Shaping a minibinder for a Victivallis substrate-binding protein

The target is a substrate-binding domain-containing protein from Victivallis, and the sequence here may be just one domain of it. The site combines the edge of a beta sheet, the largely nonpolar face of a neighbouring helix, and several surrounding loops.

Target sequence: MPQLESSPADVLIVCPPSRPITPQEIVFAANSSKPVIFLGRNLVDASLHCTFRKYEFGMSLLVDYLKEKGHRKLAILSAEAPVGGNRIEAEAFVEYAAARECEVVRIPCTAEVGNYTPAIAHDALFHYLELHGADFTALFVISEYAAQGALLALSEHGLRVPEDVSVVGSGSALCAGYMHPPLTTVGVNQHESMAALARAIHHMWDRFDGGERIALFSIPKITERASVCTITKFNCPKHKENRI

Starting minibinder, 93 residues: MEMYRQYLEDILELNKRSGKKITMIPPNDEPDVEKFEKVLKVLEKFQDKMMKLAAKGEEGQKEANKEREKLMKKLKKAESLEDMKKLVKEAIN

The two are predicted to dock like this:
């Protein structure tokens, strides 16, 4: 961080690493002549200006959403490098599904920083479907960007979305609405988060030397589109369990 | 690469909405961080120009925000840190 100390900027923003904040970063912020704001932290520290993301809460919302629509056999395709929020989301999804008596199939997938993740998602899901078929009714893909490849793999196997397999992607509401079908997503809206941060900076401008600290929570939400359906039982007279 | 694009767009959005010069400090263990820091230095010059333009009054501020929006759109299409640096430099004139 020393090379940015000489920056003529009025405010410095520390981007979220996949690792915990180091003591050096805390000392830098404490001694900086400029306001220093940390993005995407899990802990509130009264000495730091921070924003926070409730990744686990997003997964709680997602599992409840899928269960409410009748899904019980879920799958996860973690096609992004397992760092930061991607790792937290993957772990929390499996944990919360189990706590709600949903099964989770983990589709084998290895991704690293710098990979083209739609291709990673495509190849992993295509191979899985060849071996097992769709032994799940809903698929959660990390990320919505990678979900493009998952949708292609489903189509190549003749599986319709949402009719045969429901699909949800993780991420902000960027281009998910232009996928085919438009993709239901879970995540924090990045545009709204930056707008809220800009308002906080503007409001705090003359008070950054004081004791007050920025603490903004970015709450994930489900943006419902066309990639998820409610599960219904086969309409077989002998197996009409709900009204006999 | 997508991470650094998002940082530049976030910086521009924050500067547009706040009227302040805001920059970002990437984690020093990220790939190509030194190259990105060079992009940030050029971006500081762009923001200085926008601040001077905004200081001329309400019409200057509208023009500064229009230039920030134009740059954000171009950055969406950049394919490398070199491209990003070039696009920012071109936006300075």
């Amino acid at each position: 961080m020393p090379q940015l100390e000489s920056s003529p900027a009025d405010v410095l923003i520390v981007c979220p690493p996949s690792r915990p904040i180091t003591p050096q970063e805390i000392v830098f912020a404490a001694n900086s002549s400029k306001p220093v704001i940390f993005l995407g932290r899990n802990l509130v520290d009264a000495s730091l200006h921070c924003t926070f993301r409730k990744y686990e809460f997003g997964m709680s919302l997602l599992v409840d959403y899928l269960k409410e629509k009748g899904h019980r056999k879920l799958a996860i395709l973690s096609a992004e490098a397992p760092v930061g929020g991607n790792r937290i989301e993957a772990e929390a999804f499996v944990e919360y599904a189990a706590a709600r008596e949903c099964e989770v199939v983990r589709i084998p997938c290895t991704a690293e920083v710098g990979n083209y993740t739609p291709a990673i998602a495509h190849d992993a899901l295509f191979h899985y479907l060849e071996l097992h078929g769709a032994d799940f009714t809903a698929l959660f893909v990390i990320s919505e960007y990678a979900a493009q490849g998952a949708l292609l793999a489903l189509s190549e196997h003749g599986l319709r979305v949402p009719e045969d397999v429901s699909v949800v992607g993780s991420g902000s509401a960027l281009c998910a609405g232009y996928m085919h079908p438009p993709l239901t997503t879970v995540g924090v809206n990045q545009h709204e988060s930056m707008a809220a941060l800009a308002r906080a900076i503007h409001h705090m401008w003359d008070r950054f030397d004081g004791g007050e600290r920025i603490a903004l929570f970015s709450i994930p939400k489900i943006t419902e589109r066309a990639s998820v359906c409610t599960i219904t039982k086969f309409n077989c007279p002998k197996h009409k369990e709900n009204r006999i | 690469m997508e991470m650094y694009r998002q940082y530049l767009e976030d910086i521009l959005e924050l500067n547009k909405r706040s009227g302040k010069k805001i920059t970002m400090i990437p984690p020093n263990d990220e790939p190509d961080v030194e190259k990105f820091e060079k992009v940030l230095k050029v971006l500081e010059k762009f923001q200085d120009k926008m601040m001077k333009l905004a200081a001329k009054g309400e019409e200057g501020q509208k023009e500064a925000n229009k230039e920030r929006e134009k740059l954000m759109k171009k950055l969406k299409k950049a394919e490398s840190l070199e491209d990003m640096k070039k696009l920012v430099k071109e936006a300075i004139n």

At the outset, the binder's strand, residues 21 to 25, pairs backbone to backbone with the target's D10, V11, I13 and C15. The binder's first helix lies against the target helix that carries Q190, H191, M194 and A198. Every structure and verdict here is computed, and none has been measured.

Each variant is compared with the parent sequence, meaning the best design up to that point. Substitutions always refer to the binder.

Q: What does I25->M do in the binder's strand?

A: The variant is about as likely to bind as the parent, by the model. Isoleucine packs against the target's M1, L4, L12, V14 and F28. Methionine keeps all of these but L12, along with the backbone hydrogen bonds to the target's I13 and C15. This greasy patch seems to accept either hydrophobic shape. The parent sequence keeps I25.

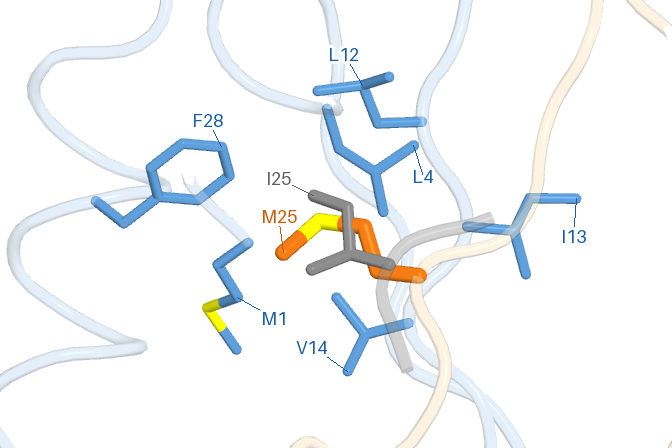
I25->M near the target's M1, L4, V14 and F28, with the old side chain gray, the new one orange and target residues blue. Here and below, any dashes link polar atoms that lie close in one sampled model; the text follows the consensus of the predictions, so the two can differ.

Q: How does R5->I, in the first helix, fare?

A: It is superior by the score and becomes the parent sequence. Neither side chain touches the target steadily, so direct contacts do not explain the gain. Elsewhere, the binder's L14 reaches the target's I13 and its S18 settles against A198 and I201, while two strand contacts and the salt bridge from binder D29 to target R19 disappear. The helix may be seated a little differently.

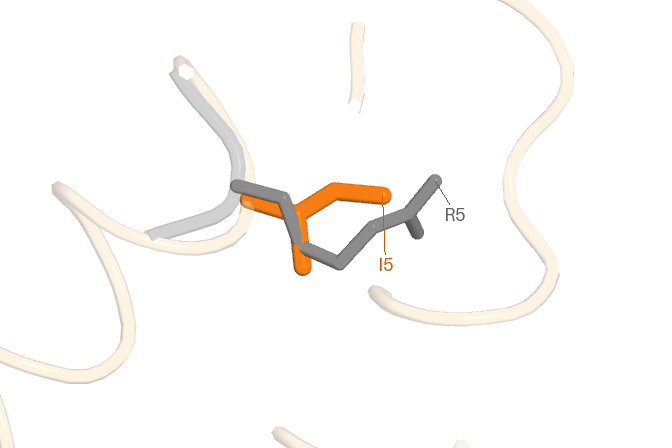
R5->I, with no target residue close enough to be drawn.

Q: What happens with I25->E?

A: The model finds this variant far less likely to bind. Isoleucine sits against the target's L4, V14 and F28, whereas with glutamate no reliable complex emerges. Since methionine is tolerated here, the likely problem is the cost of burying a charge among nonpolar side chains. I25 stays.

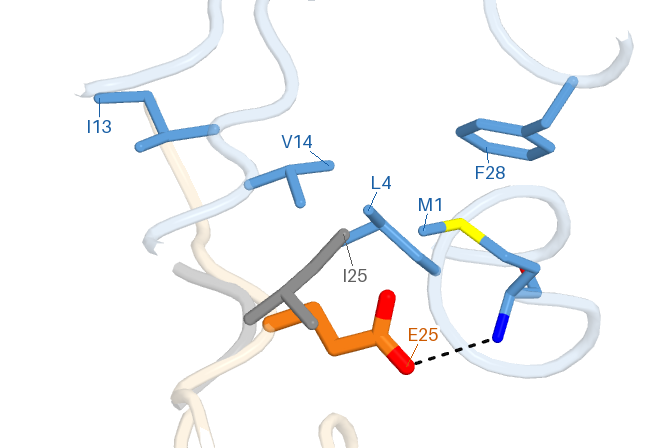
I25->E beside the target's L4, V14 and F28.

Q: What comes of E13->L/K21->M/E79->K?

A: The trio is more likely to bind, by the model, and all three substitutions enter the parent sequence. In the first helix, E13 only grazes the target's H191 and M194, while leucine packs against both. In the strand, M21 gives up lysine's hydrogen bond to the backbone of target P8 but keeps the packing on P8 and A9 and the strand pairing. Loop position 79 has no steady contact either way. The binder's R17 also loses its hydrogen bond to H191 and its contact with A198. The leucine is a plausible contributor, but this variant cannot separate the three.

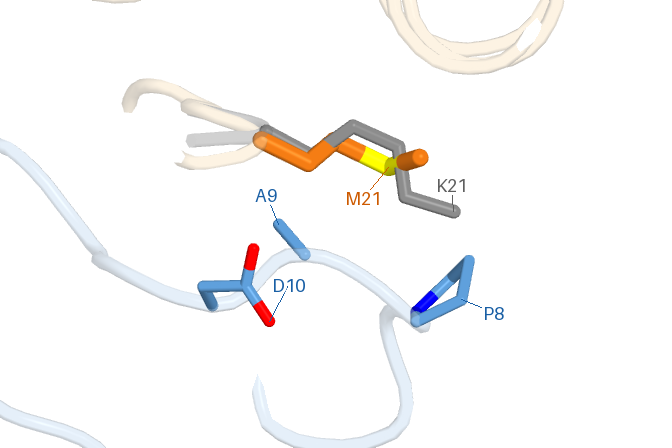
K21->M, one of the three substitutions, beside the target's P8, A9 and D10.

Q: How does the design respond to Y7->H/L13->I/E44->P?

A: By the score it is far inferior, and the parent sequence stands. In the parent, Y7 rests on the target's C15, L13 on H191 and M194, and E44, in the second helix, hydrogen-bonds to S7 and touches P8. The variant cannot be placed on the target with confidence. Histidine is smaller and more polar than tyrosine, isoleucine branches near the backbone, and proline can strain a helix, so any of them might be responsible.

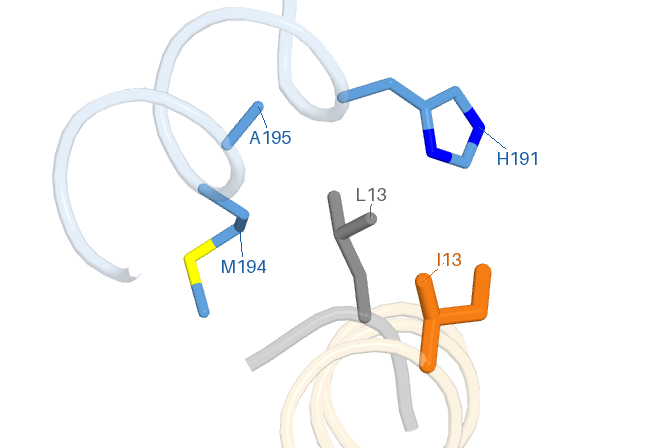
L13->I, one of the three substitutions, near the target's H191, M194 and A195.

Q: What about L13->A alone?

A: Binding becomes much less likely, by the model, and no dependable pose is found. Alanine suits a helix but is probably too short to cover the target's H191 and M194 as leucine does. Being nonpolar is apparently not enough here, and L13 is retained.

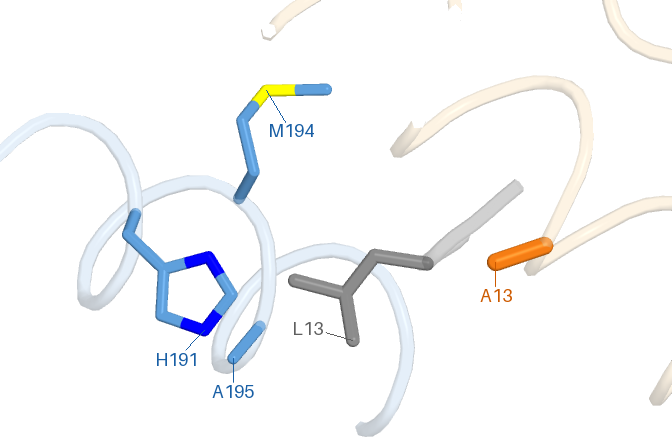
L13->A facing the target's H191, M194 and A195.

Q: Where does Y7->L/L14->E/V42->L lead?

A: It leads to a design far inferior by the score, so none of the three is kept. The parent's Y7 touches the target's C15, its L14 nestles among I13, M194, L197 and A198, and its V42, in the second helix, makes no lasting contact. The variant has no trustworthy placement. A charge in the hydrophobic surroundings of position 14 is the natural suspect, though this combination cannot establish that.

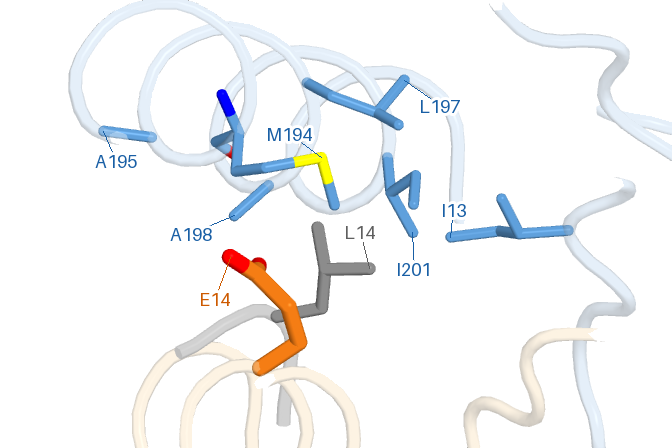
L14->E, one of the three substitutions, among the target's I13, M194, L197, A198 and I201.

Q: What is the effect of S18->D, toward the end of the first helix?

A: The variant is far less likely to bind, by the model. Serine fits against the target's A198 and I201, but aspartate only brushes H202, and the binder shifts position. New contacts from binder E2 to target Y145 and from binder D29 to target R19 do not compensate. A carboxylate probably suits this close, nonpolar spot poorly. S18 remains.

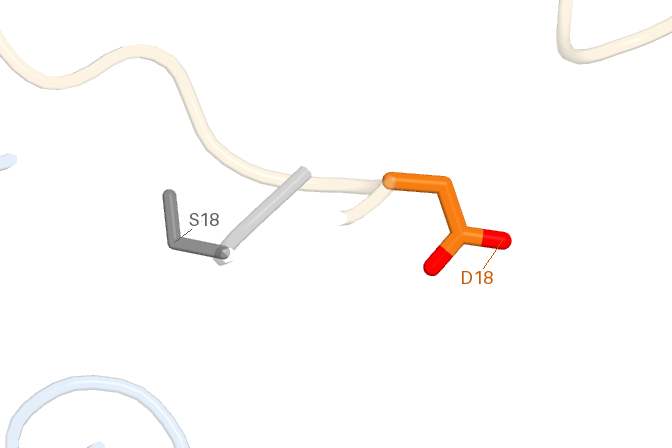
S18->D, with the old binder laid onto the new pose and no target residue close enough to be drawn.

Q: And S18->H?

A: This too is far inferior by the score and is dropped. Histidine contacts the target's I201 and H202 but loses A198, which the binder's R17 now touches. Both replacements are larger than serine and both give up A198, which suggests that the two helices leave room for only a small side chain here.

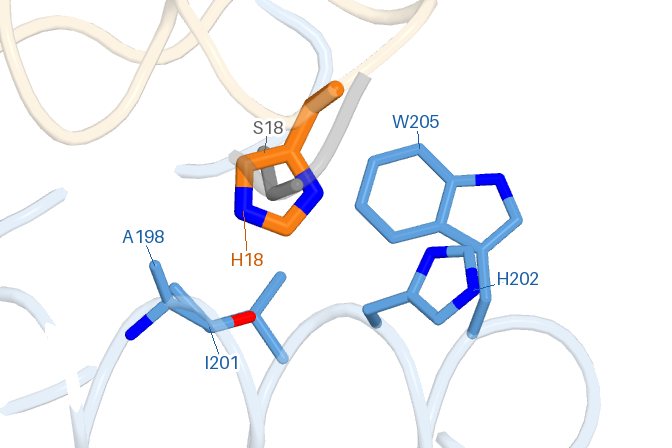
S18->H near the target's A198, I201, H202 and W205.

Q: What does R17->Y do next door?

A: Tyrosine makes the design more likely to bind, by the model, and joins the parent sequence. The arginine sits near the target's R199, positive against positive. Tyrosine removes that pairing, hydrogen-bonds to H191 and packs on H191, M194 and A195. A neutral ring with a polar tip seems well matched to this partly polar surface. Farther off, the binder's M1 gains a backbone hydrogen bond with target N115 and its E2 comes up against the like-charged E80, while L14 and S18 lose touch with target I13 and I201, respectively.

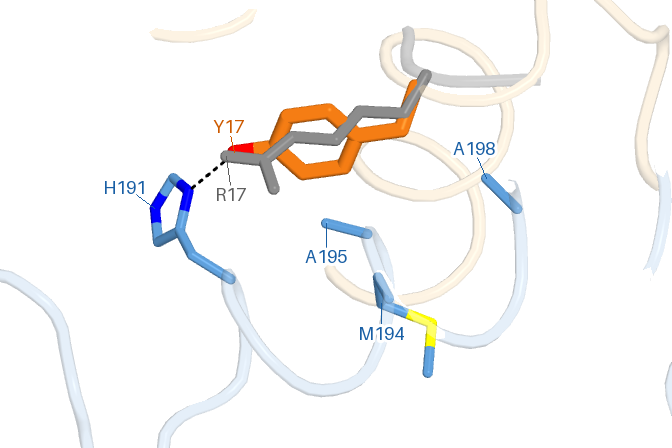
R17->Y with the target's H191, M194, A195 and A198, the old binder laid onto the new pose.

Q: How does the loop substitution A78->M turn out?

A: It is inferior by the score, so A78 stays. Alanine's backbone hydrogen-bonds to the target's Y145, while methionine makes no steady contact. The binder's first three residues also lose contacts with the target's N115, S143 and V113. The longer side chain may disturb how this loop and the nearby N-terminus sit together.

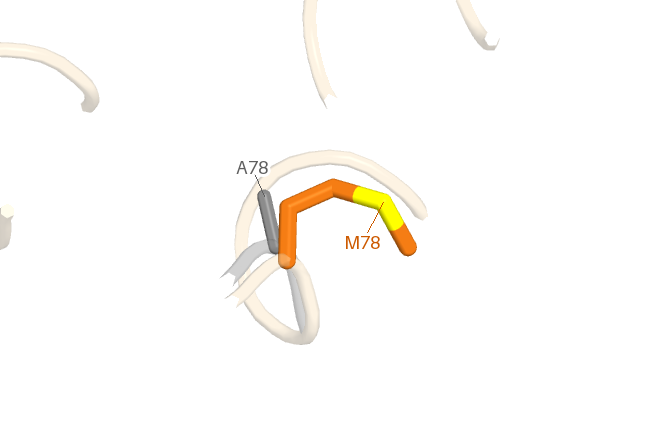
A78->M, with the old binder laid onto the new pose and no target residue close enough to be drawn.

Q: Does E9->S, in the first helix, matter?

A: The score is about level, and the parent keeps E9. Glutamate skims the target's Q190, and serine skims Q190 and L174. The binder's K76 trades packing on target C175 for a hydrogen bond to the backbone of L174, and the D29 salt bridge to target R19, present again in the parent, is lost. Position 9 appears peripheral.

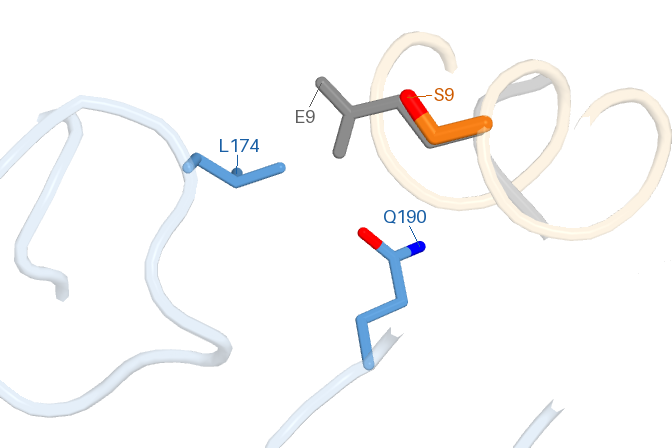
E9->S near the target's L174 and Q190.

Q: What follows from T23->H, in the middle of the strand?

A: By the model, the variant is less likely to bind, and T23 is kept. The backbone still pairs with the target's V11 and I13, but the side chain leaves A9 for L4 and L12. Binder I25 and P27 gain contacts with target C15, while the N-terminus loses N115 and E80. Threonine's compact, branched shape favors strands and may simply fit better, though the contacts give no clear cause.

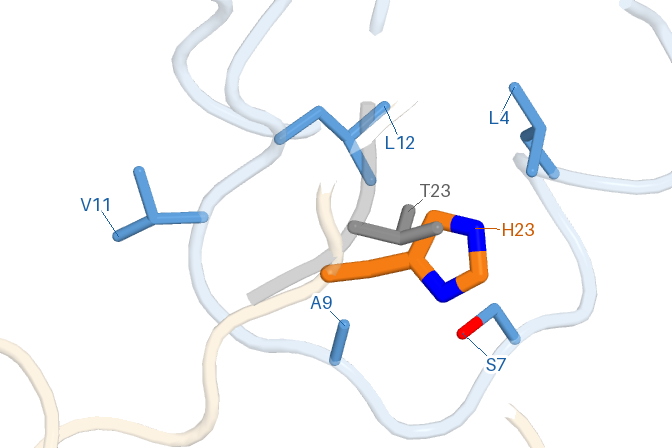
T23->H among the target's L4, S7, A9, V11 and L12.

Q: What does L14->E do by itself?

A: It leaves the design far inferior by the score, with no credible docked structure. Leucine lies among the target's M194, L197, A198 and I201, where a carboxylate would probably shed water without finding a partner. This substitution could therefore account for the earlier triple's result, although Y7->L and V42->L remain untested alone. L14 stays.

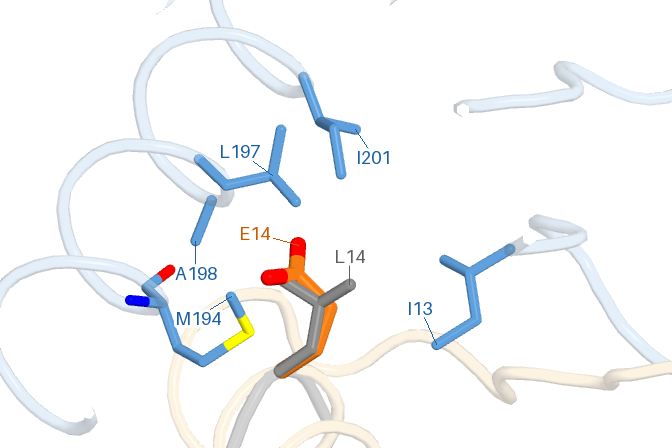
L14->E among the target's I13, M194, L197, A198 and I201, the variant laid onto the earlier design's pose.

Q: What if L13->E restores the starting residue?

A: The model rates binding as far less likely, and L13 holds its place. Leucine packs on the target's Q190, H191 and M194. Glutamate touches only H191, albeit with a hydrogen bond, and the N-terminal contacts with target N115 and E80 vanish. Together with the alanine result, this suggests that hydrophobic bulk against M194 is worth more than a polar bond. It also supports a role for E13->L in the earlier three-way gain.

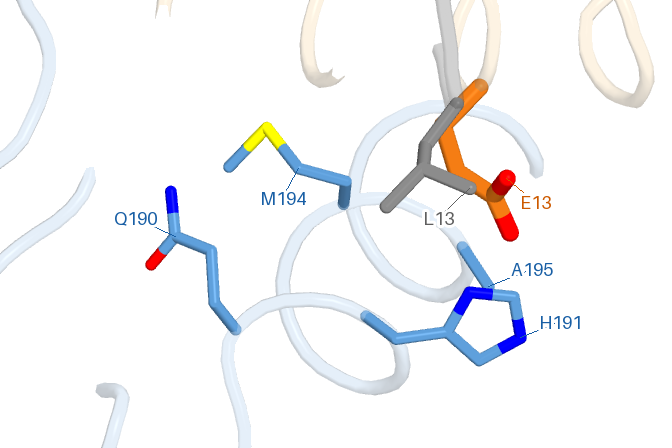
L13->E beside the target's Q190, H191, M194 and A195.

Q: How does P27->E play out in the loop after the strand?

A: It is neither more nor less likely to bind, by the model, and the parent keeps P27. Proline rests on the target's P17. Glutamate instead hydrogen-bonds to the target's S18, including its backbone, and packs on R19. These bonds probably compete with water and may only offset the lost packing and rigidity.

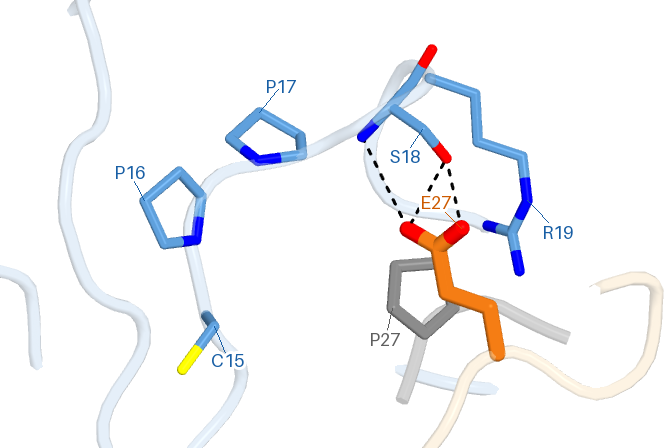
P27->E along the target's C15, P16, P17, S18 and R19.

Q: What does E44->P do alone?

A: The variant is inferior by the score and is not adopted. Proline still touches the target's P8 but cannot make glutamate's hydrogen bond to S7, and it may distort the second helix. Binder E9 gains packing on target Q190, while the N-terminus loses N115 and E80. The setback is milder than with Y7->H/L13->I/E44->P, hinting that the other substitutions contributed there, although the parent differs.

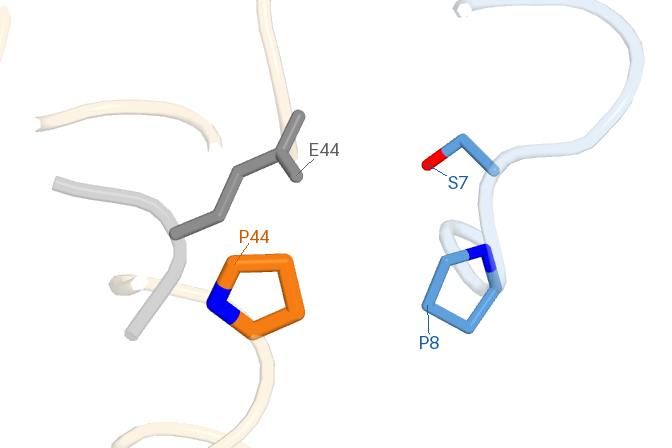
E44->P beside the target's S7 and P8.

The best design overall carries R5->I/E13->L/R17->Y/K21->M/E79->K. It is far superior to the start by the score, and its interface is predicted with confidence. In this model, I5 packs on the target's Y145 and K79 on Y116, though neither had a steady contact when introduced.

Final sequence: MEMYIQYLEDILLLNKYSGKMITMIPPNDEPDVEKFEKVLKVLEKFQDKMMKLAAKGEEGQKEANKEREKLMKKLKKAKSLEDMKKLVKEAIN

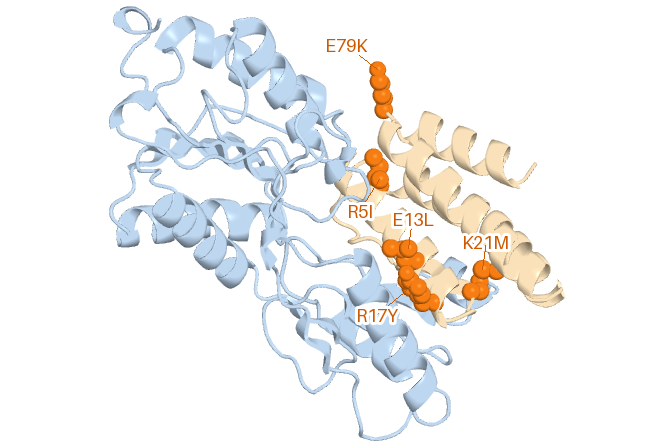
The whole final complex, with the target pale blue, the binder pale orange and the side chains that differ from the start as orange spheres.

For this target, the predictions favor a strand paired with its sheet edge and a helix packed against the face around its M194. On the binder's helix, they favor leucine at 13 over H191 and M194, leucine at 14 against M194, L197, A198 and I201, tyrosine at 17 bonding to H191, and a small residue such as serine at 18 beside A198. On the strand, they prefer threonine to histidine at 23 and call for a hydrophobic side chain at 25, either isoleucine or methionine, facing the target's L4, V14 and F28.

Around this core, the predictions favor isoleucine over arginine at binder position 5, alanine over methionine at 78 and glutamate over proline at 44, while 9 and 27 each tolerate the alternative tried. What they most strongly advise against is an acidic side chain at 13, 14, 18 or 25, too little bulk at 13, or too much at 18.